Biochemist: The target is large ribosomal subunit protein uL29 from Thioalkalivibrio sulfidiphilus: MKASELREKNNEELKKELLELLREQFGLRMQRGAGQLARPDRFSKIRKDIARIKTVMNERSVAGE

The starting antibody Fv, numbered sequentially along each chain, is: VH: EVQLVESGGDLVKPGGSLKLSCAASGFNIEFFHMSWVRQTPDKRLEWVATIIFFGGDTYYPDTVKGRFTISRDNAKNTLYLQMSSLKSEDTAMYYCTRSLDDGGYFGFYFEYWGQGTSVTVSS VL: NIMMTQSPSSLAVSAGEKVTMNCKSSQSLYDILYGKNELAWYQQKPGQSPKLLIYWASTRHSGVPDRFTGSGSGTDFTLTISSVQTEDLAVYYCHQDFVKSAMTFGGGTKLEIK

Folding the sequences together gives this model.
């Protein structure tokens, strides 16, 4: 998801998406415990999306919103 | 400036309960994974509890699972550890920690530590 | 649980000397999903709280002097101090973050300066 699309969302929407991504990331890491890399492309995308959402939310926190 | 200040450590009897607090300043506690780590009298470090950022998902080692509960109050910017059924082996210095922001890797690398609060469980 | 074994338990060296200490895990800490070894090093000076030195086995945390080098992969990891300073007197702990519900620390290596 592009940063521009993320900036259109309010903090409650971003928080919900962030929680969903975190739970998916945890689920995929549990599959790693079975010795299989099931979705390496999805891991990278989740990691990047988490980082982007945190960046947008941090920018808003610094701005006093 | 990031600061973490633990409080609530005390002398308690086995089977007792205690609630530790960690007042955070210089950052918003909701944005970080927060953890409790304890140091026993023999200087060993033991991870005790983690609560993930934004969520209520929590993790505990088997040694404290079911007896300890990590929680936070985002409005007060404060982390808690509710301890029950305390045992002598829970005697330790308890540190509040904030995880490093690792760019979405979901790591629990303890970047900031408070000064600790001392818990002694003895009859 | 992943057991973390540190060696030696203690050592003493003169300022300026090179120091190497080891951490061994009971299973691989290499996370193929991220391409990282989920291993950290912490420094605890007398009377102080621990301080993060190294994460991902070899990445120095911000502000950590470049004389501290983390290396190793899989089950065997090393912290090296290339030229020990008097302020490096501390206990050094390794820590695995590979199993999020069962993170464990090594027993520590105490570094003394003669």
């Amino acid at each position: 998801m592009k940063a521009s699309e993320l900036r259109e969302k309010n903090n409650e929407e971003l928080k919900k998406e962030l929680l969903e991504l975190l739970r998916e990331q945890f689920g995929l890491r549990m599959q790693r415990g079975a010795g299989q890399l099931a979705r390496p492309d999805r891991f990278s995308k989740i990691r990047k999306d988490i980082a982007r959402i945190k960046t947008v939310m941090n920018e808003r926190s610094v701005a006093g919103e | 400036e990031v600061q973490l200040v633990e409080s609530g450590g005390d002398l308690v009897k086995p089977g007792g309960s205690l609630k530790l607090s960690c007042a955070a300043s210089g950052f918003n506690i909701e944005f970080f994974h927060m953890s409790w780590v304890r140091q026993t009298p023999d200087k060993r470090l033991e991870w005790v509890a983690t609560i993930i950022f934004f969520g209520g998902d929590t993790y505990y080692p088997d040694t404290v699972k079911g007896r300890f509960t990590i929680s936070r109050d985002n409005a007060k910017n404060t982390l808690y550890l509710q301890m029950s059924s305390l045992k002598s082996e829970d005697t330790a210095m308890y540190y509040c920690t904030r995880s490093l922001d690792d760019g979405g890797y979901f790591g629990f690398y303890f970047e900031y530590w408070g000064q600790g609060t001392s818990v002694t469980v003895s009859s | 649980n992943i057991m973390m074994t540190q060696s030696p338990s203690s050592l003493a060296v003169s300022a300026g000397e090179k120091v190497t200490m080891n951490c061994k895990s009971s299973q691989s800490l290499y996370d193929i999903l991220y391409g990282k070894n989920e291993l950290a090093w912490y420094q605890q000076k007398p009377g102080q709280s621990p301080k993060l030195l190294i994460y991902w086995a070899s990445t120095r945390h911000s502000g950590v002097p470049d004389r501290f080098t983390g290396s190793g992969s899989g089950t065997d990891f090393t912290l090296t101090i290339s030229s020990v300073q008097t302020e490096d007197l501390a206990v050094y702990y390794c820590h695995q973050d590979f199993v999020k519900s069962a993170m464990t620390f090594g027993g520590g290596t105490k570094l003394e300066i003669k």

Structural biologist: Every structure and every change in binding described here is computed, not measured.

Biochemist: What happens in the first trial, VH D101Q/G104Q with VL L33V?

Structural biologist: It is predicted to impair binding. The substitutions remove a charge and a glycine from CDR-H3 and shorten a CDR-L1 side chain, but neither design docks convincingly, so contacts cannot explain the result. The starting design remains the parent sequence.

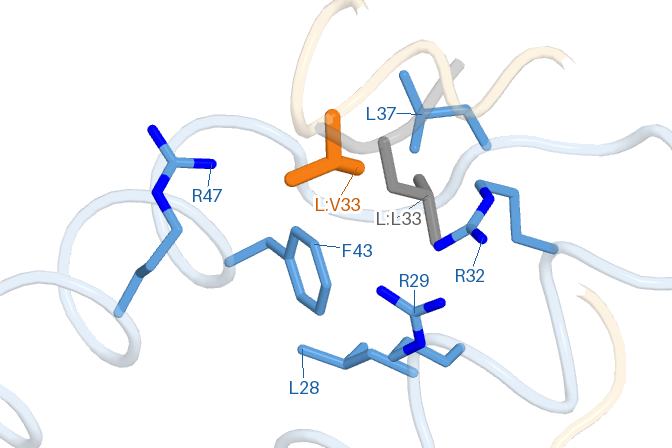
VL L33V near target L28, R29, R32 and F43, with the old side chain gray, the new one orange and target residues blue. These views use one predicted model apiece and draw its polar contacts as dashes; the text counts only contacts that most of the models share.

Biochemist: And VH G104H with VL F98Y?

Structural biologist: Predicted binding is about the same. This variant does settle on the target: VH H104 grazes target R47, while VL Y98 in CDR-L3 lies against target R32 and hydrogen-bonds to it. Neither substitution is kept.

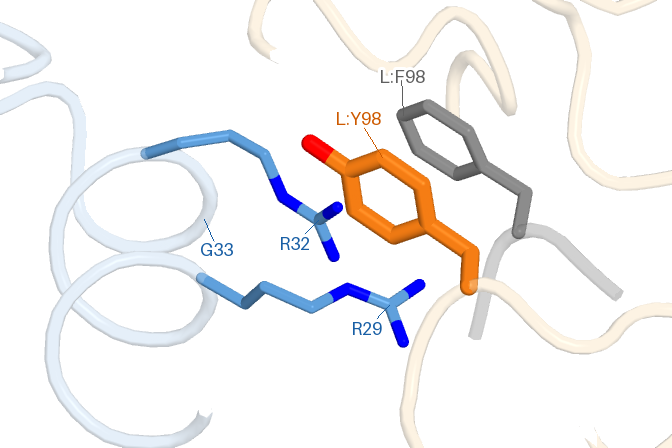
VL F98Y with target R29, R32 and G33.

Biochemist: What about VH F31T/F54Y?

Structural biologist: Little change in binding is predicted. CDR-H1 loses a ring and CDR-H2 gains a hydroxyl, but the placement stays uncertain and the parent sequence stands.

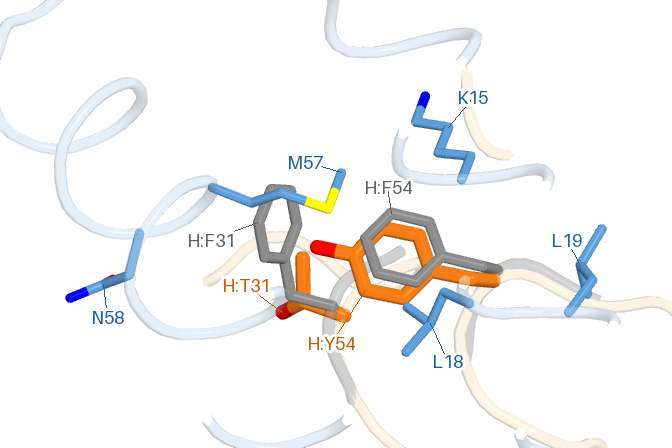
VH F31T/F54Y with target K15, L18, L19 and M57.

Biochemist: How does VH F31G/D57E with VL Y34W fare?

Structural biologist: It leaves predicted binding essentially unchanged and is not adopted. Removing a ring, lengthening an acid and enlarging a CDR-L1 aromatic yields no reliable interface to interpret.

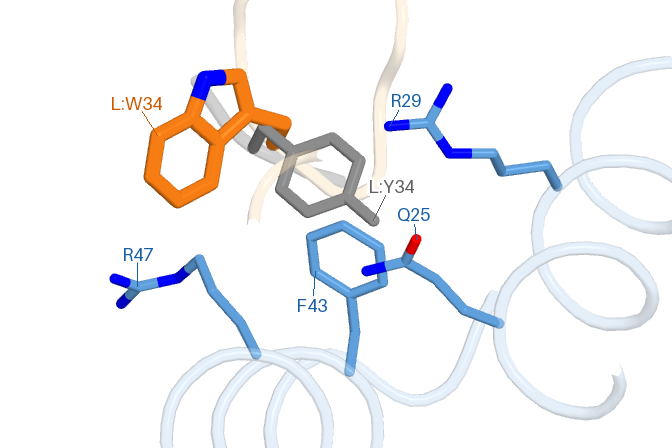
VL Y34W with target Q25, R29, F43 and R47.

Biochemist: Take VH D101H with VL D97Y.

Structural biologist: That pair is predicted to impair binding and is dropped. Each third CDR loses an aspartate, which may be costly against a target rich in arginine and lysine, though no dependable model shows it.

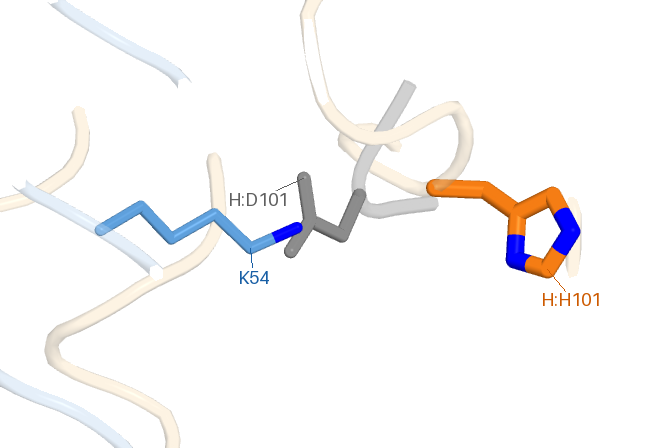
VH D101H with target K54.

Biochemist: What comes of VH G55S with VL Y34Q?

Structural biologist: Binding is predicted to improve, and this becomes the parent sequence. The Fv now has a credible position, with VH S55 in CDR-H2 brushing target L19 and L22, and VL Q34 resting on target F43. These modest contacts do not reveal which substitution matters.

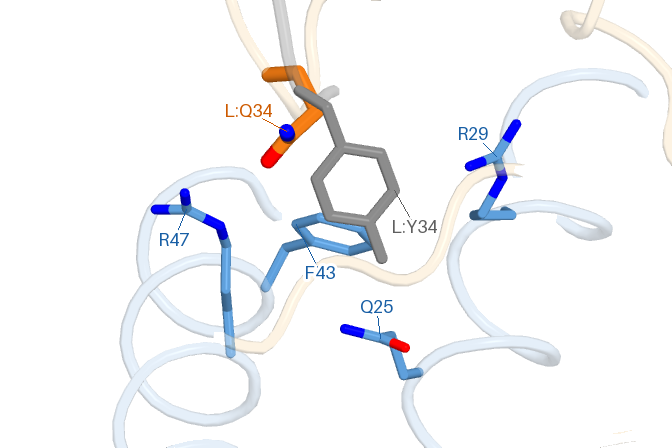
VL Y34Q with target Q25, R29, F43 and R47.

Biochemist: And VH G103K/Y105Q with VL Q34Y?

Structural biologist: The combination is predicted to impair binding, so the parent sequence stays. In CDR-H3, VH G103 sits lightly by target R47 and A51, and VH Y105 by target Q25 and R47. A lysine there might be repelled by the arginine, but the variant cannot be placed reliably.

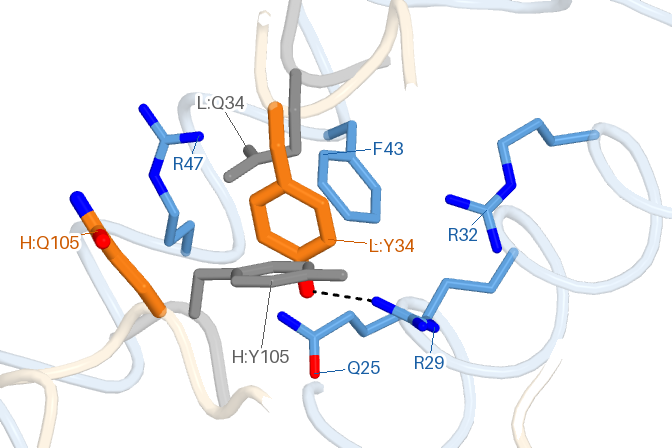
VL Q34Y and VH Y105Q with target Q25, F43 and R47.

Biochemist: What does VH I52L with VL F98I do?

Structural biologist: It is predicted to impair binding and is set aside. VH I52 in CDR-H2 leans on target F26, and VL F98 lies against target R32 with a backbone hydrogen bond. The replacements remain hydrophobic, yet the docking becomes uncertain, so shape may matter, perhaps a flat ring against arginine.

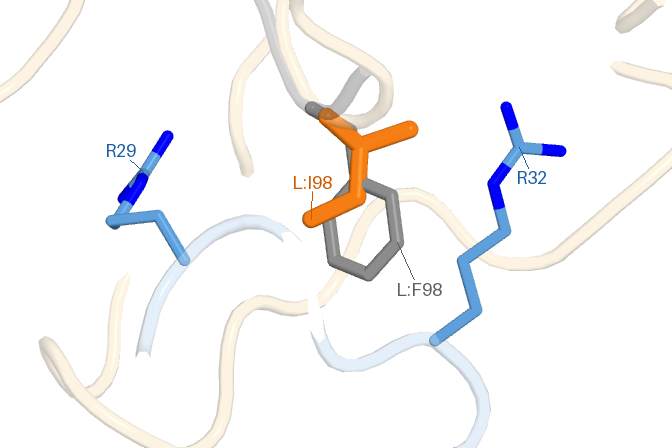
VL F98I with target R29 and R32.

Biochemist: How about VH F53Q/Y105Q with VL Q34Y?

Structural biologist: The prediction is impaired binding, and nothing carries forward. VH F53 in CDR-H2 nestles against target L18, L22 and K54. The variant has no trustworthy interface, and the loss cannot be assigned to any single substitution.

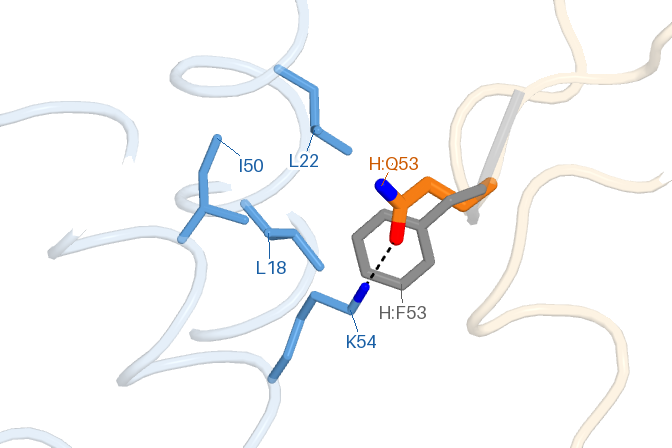
VH F53Q with target L18, L22, I50 and K54.

Biochemist: Consider VH D57G/D101E with VL E38L.

Structural biologist: This set is predicted to impair binding severely and is discarded. In the parent sequence, VH D57 forms a salt bridge with target R23, and VH D101 with target K54, while VL E38 has no lasting contact. Removing acids and changing the reach of another plausibly spoils the charge match, and no clear docking survives.

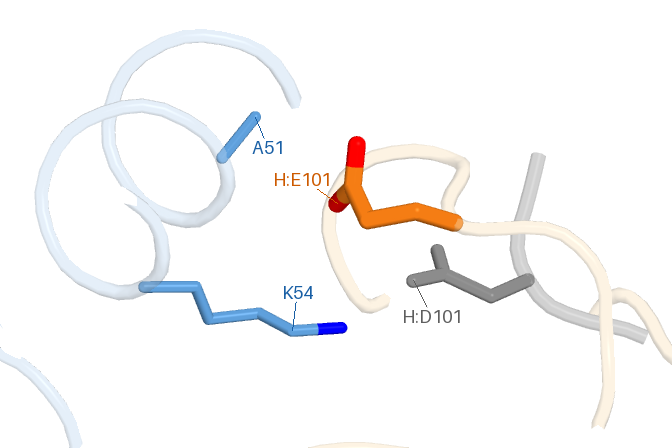
VH D101E with target A51 and K54.

Biochemist: And VH F54L/F106V with VL Q34Y?

Structural biologist: It is predicted to impair binding and is not kept. VH F54 covers target K15, L18, L19 and L22, whereas VH F106 in CDR-H3 makes no consistent contact. With the variant's position unresolved, the cause is unclear.

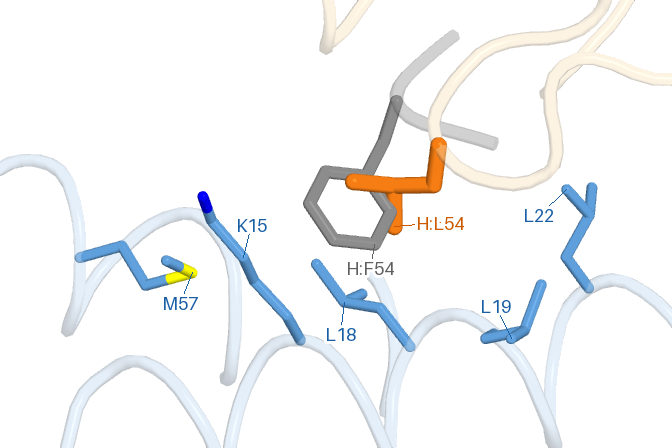
VH F54L with target K15, L18, L19 and L22.

Biochemist: What about VL L33G/Q34Y/K100P?

Structural biologist: Predicted binding hardly changes, and the parent sequence stays. VL L33 fills a broad patch including target L28, R29, R32 and F43, which glycine largely vacates. VL Y34 meets target R47 instead of F43. In CDR-L3, VL P100 keeps the lysine's contacts with target F26 and R29 without putting a positive charge beside that arginine. VL E38 also gains a salt bridge to target R32, so gains and losses may cancel.

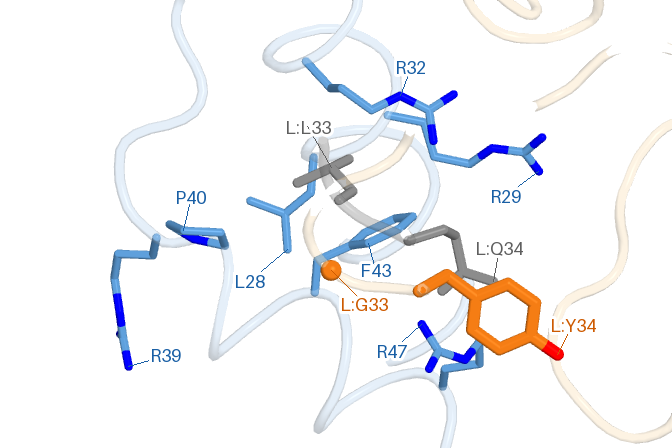
VL L33G/Q34Y with target L28, R32, F43 and R47.

Biochemist: Then VH F53Q with VL Q34Y/K100P?

Structural biologist: This trial is predicted to improve binding and supplies the new parent sequence. VH Q53 gives up target L18 but holds L22 and hydrogen-bonds to K54. VL Y34 spans target F43 and R47, and VL P100 again removes the like charge near target R29. Salt bridges appear from VH E30 to target K15 and from VL D31 to target R29, although VH G104 loses a backbone hydrogen bond to target Q25. Relative to the previous trial, either retaining VL L33 or adding VH Q53 could make the difference.

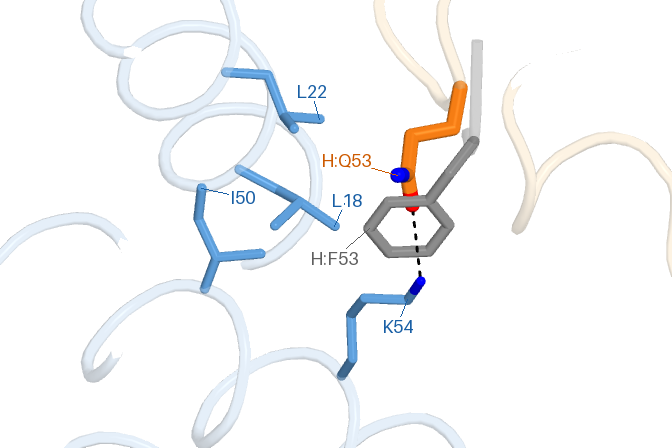
VH F53Q with target L18, L22, I50 and K54.

Biochemist: How does VL L33F/D97L/P100S fare?

Structural biologist: It is predicted to impair binding sharply and goes no further. VL D97 forms a salt bridge and a backbone hydrogen bond with target R29, VL P100 contacts that arginine and target F26, and VL L33 reaches it too. Losing the acid while reshaping its surroundings may explain why the Fv no longer docks convincingly.

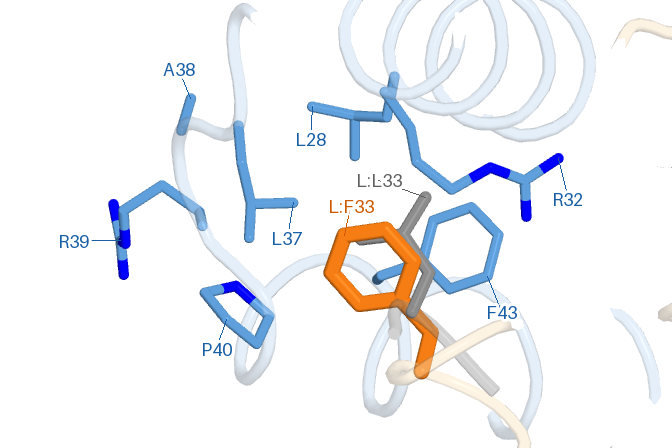
VL L33F with target L28, R32, P40 and F43.

Biochemist: And VH F54L/F106V with VL S101I?

Structural biologist: Here binding is predicted to improve, and all three join the parent sequence. VL S101 in CDR-L3 touches only target M30, while isoleucine also reaches F26, a suitably hydrophobic partner. VH L54 keeps target K15, L18 and L22, trading K54 and M57 for L19. VH V106 loses the contacts that the phenylalanine now makes with target Q25 and I50. The same VH pair was part of an earlier setback, so VL I101 may be what helps, but the background differs too.

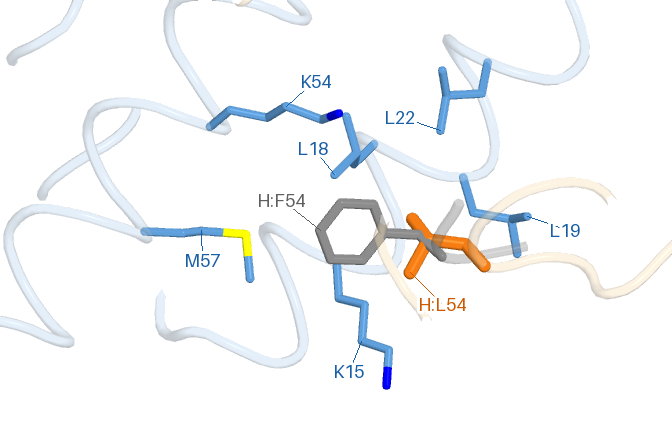
VH F54L with target K15, L18, L19 and L22.

Biochemist: What of VH F31Y/G103D?

Structural biologist: The pair is predicted to improve binding and is carried forward. VH Y31 still rests on target L18 and M57, though a backbone hydrogen bond to K54 is lost. At VH 103, a backbone hydrogen bond to target A51 gives way to one with R47. That arginine also gains a salt bridge from VH D102 and packing from VH Y105. A more acidic CDR-H3 probably suits this basic patch, but neither substitution is tested alone.

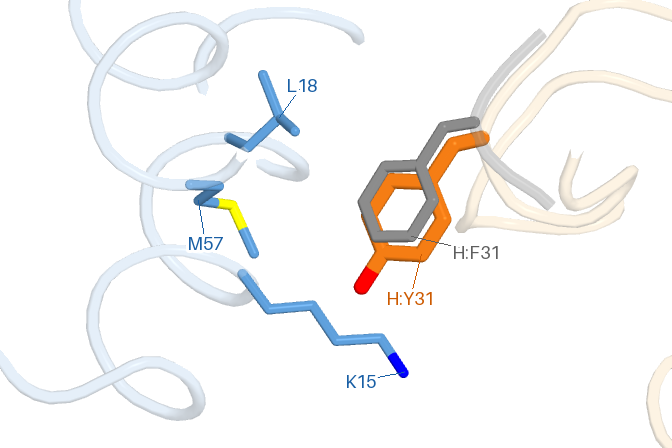
VH F31Y with target K15, L18 and M57.

Biochemist: Which design is best overall?

Structural biologist: That one, with VH F31Y/F53Q/F54L/G55S/G103D/F106V and VL K100P/S101I. It is predicted to bind far better than the start, with moderate confidence in its interface.

Its sequence is: VH: EVQLVESGGDLVKPGGSLKLSCAASGFNIEYFHMSWVRQTPDKRLEWVATIIQLSGDTYYPDTVKGRFTISRDNAKNTLYLQMSSLKSEDTAMYYCTRSLDDDGYVGFYFEYWGQGTSVTVSS VL: NIMMTQSPSSLAVSAGEKVTMNCKSSQSLYDILYGKNELAWYQQKPGQSPKLLIYWASTRHSGVPDRFTGSGSGTDFTLTISSVQTEDLAVYYCHQDFVPIAMTFGGGTKLEIK

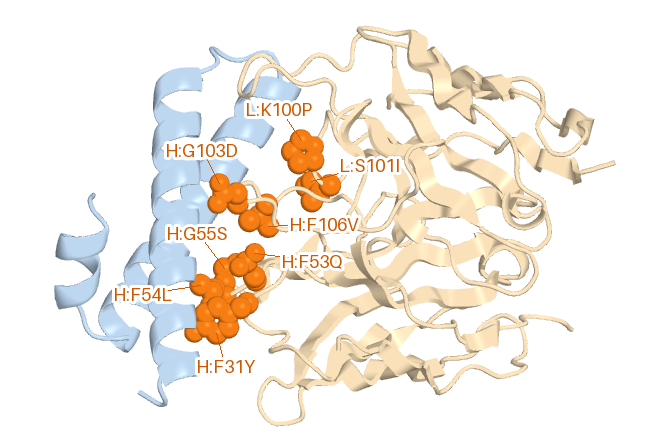
The whole final complex, target pale blue and binder pale orange, with side chains that differ from the start as orange spheres.

Biochemist: What does this target want from a binder?

Structural biologist: The predictions favor acids facing the basic residues on its helices: VH E30, D101 and D102 for target K15, K54 and R47, and VL D97 and D31 for target R29 and R32. They also favor rings against arginines, with VL Y34 and VH Y105 at target R47 and F43, and VL F98 at target R32.

Hydrophobic side chains carry much of the rest. VH Y31 and L54 cover the patch around target L18, VL P100 and I101 meet target F26 and M30, and VL L33 sits between target L28, the A38–R39 loop and F43. Polar VH Q53 suits the edge between target L22 and K54.

The predictions argue against replacing VH D101 or VL D97, or putting lysine beside target R29 or R47. Because substitutions always come in groups here, each preference remains an inference.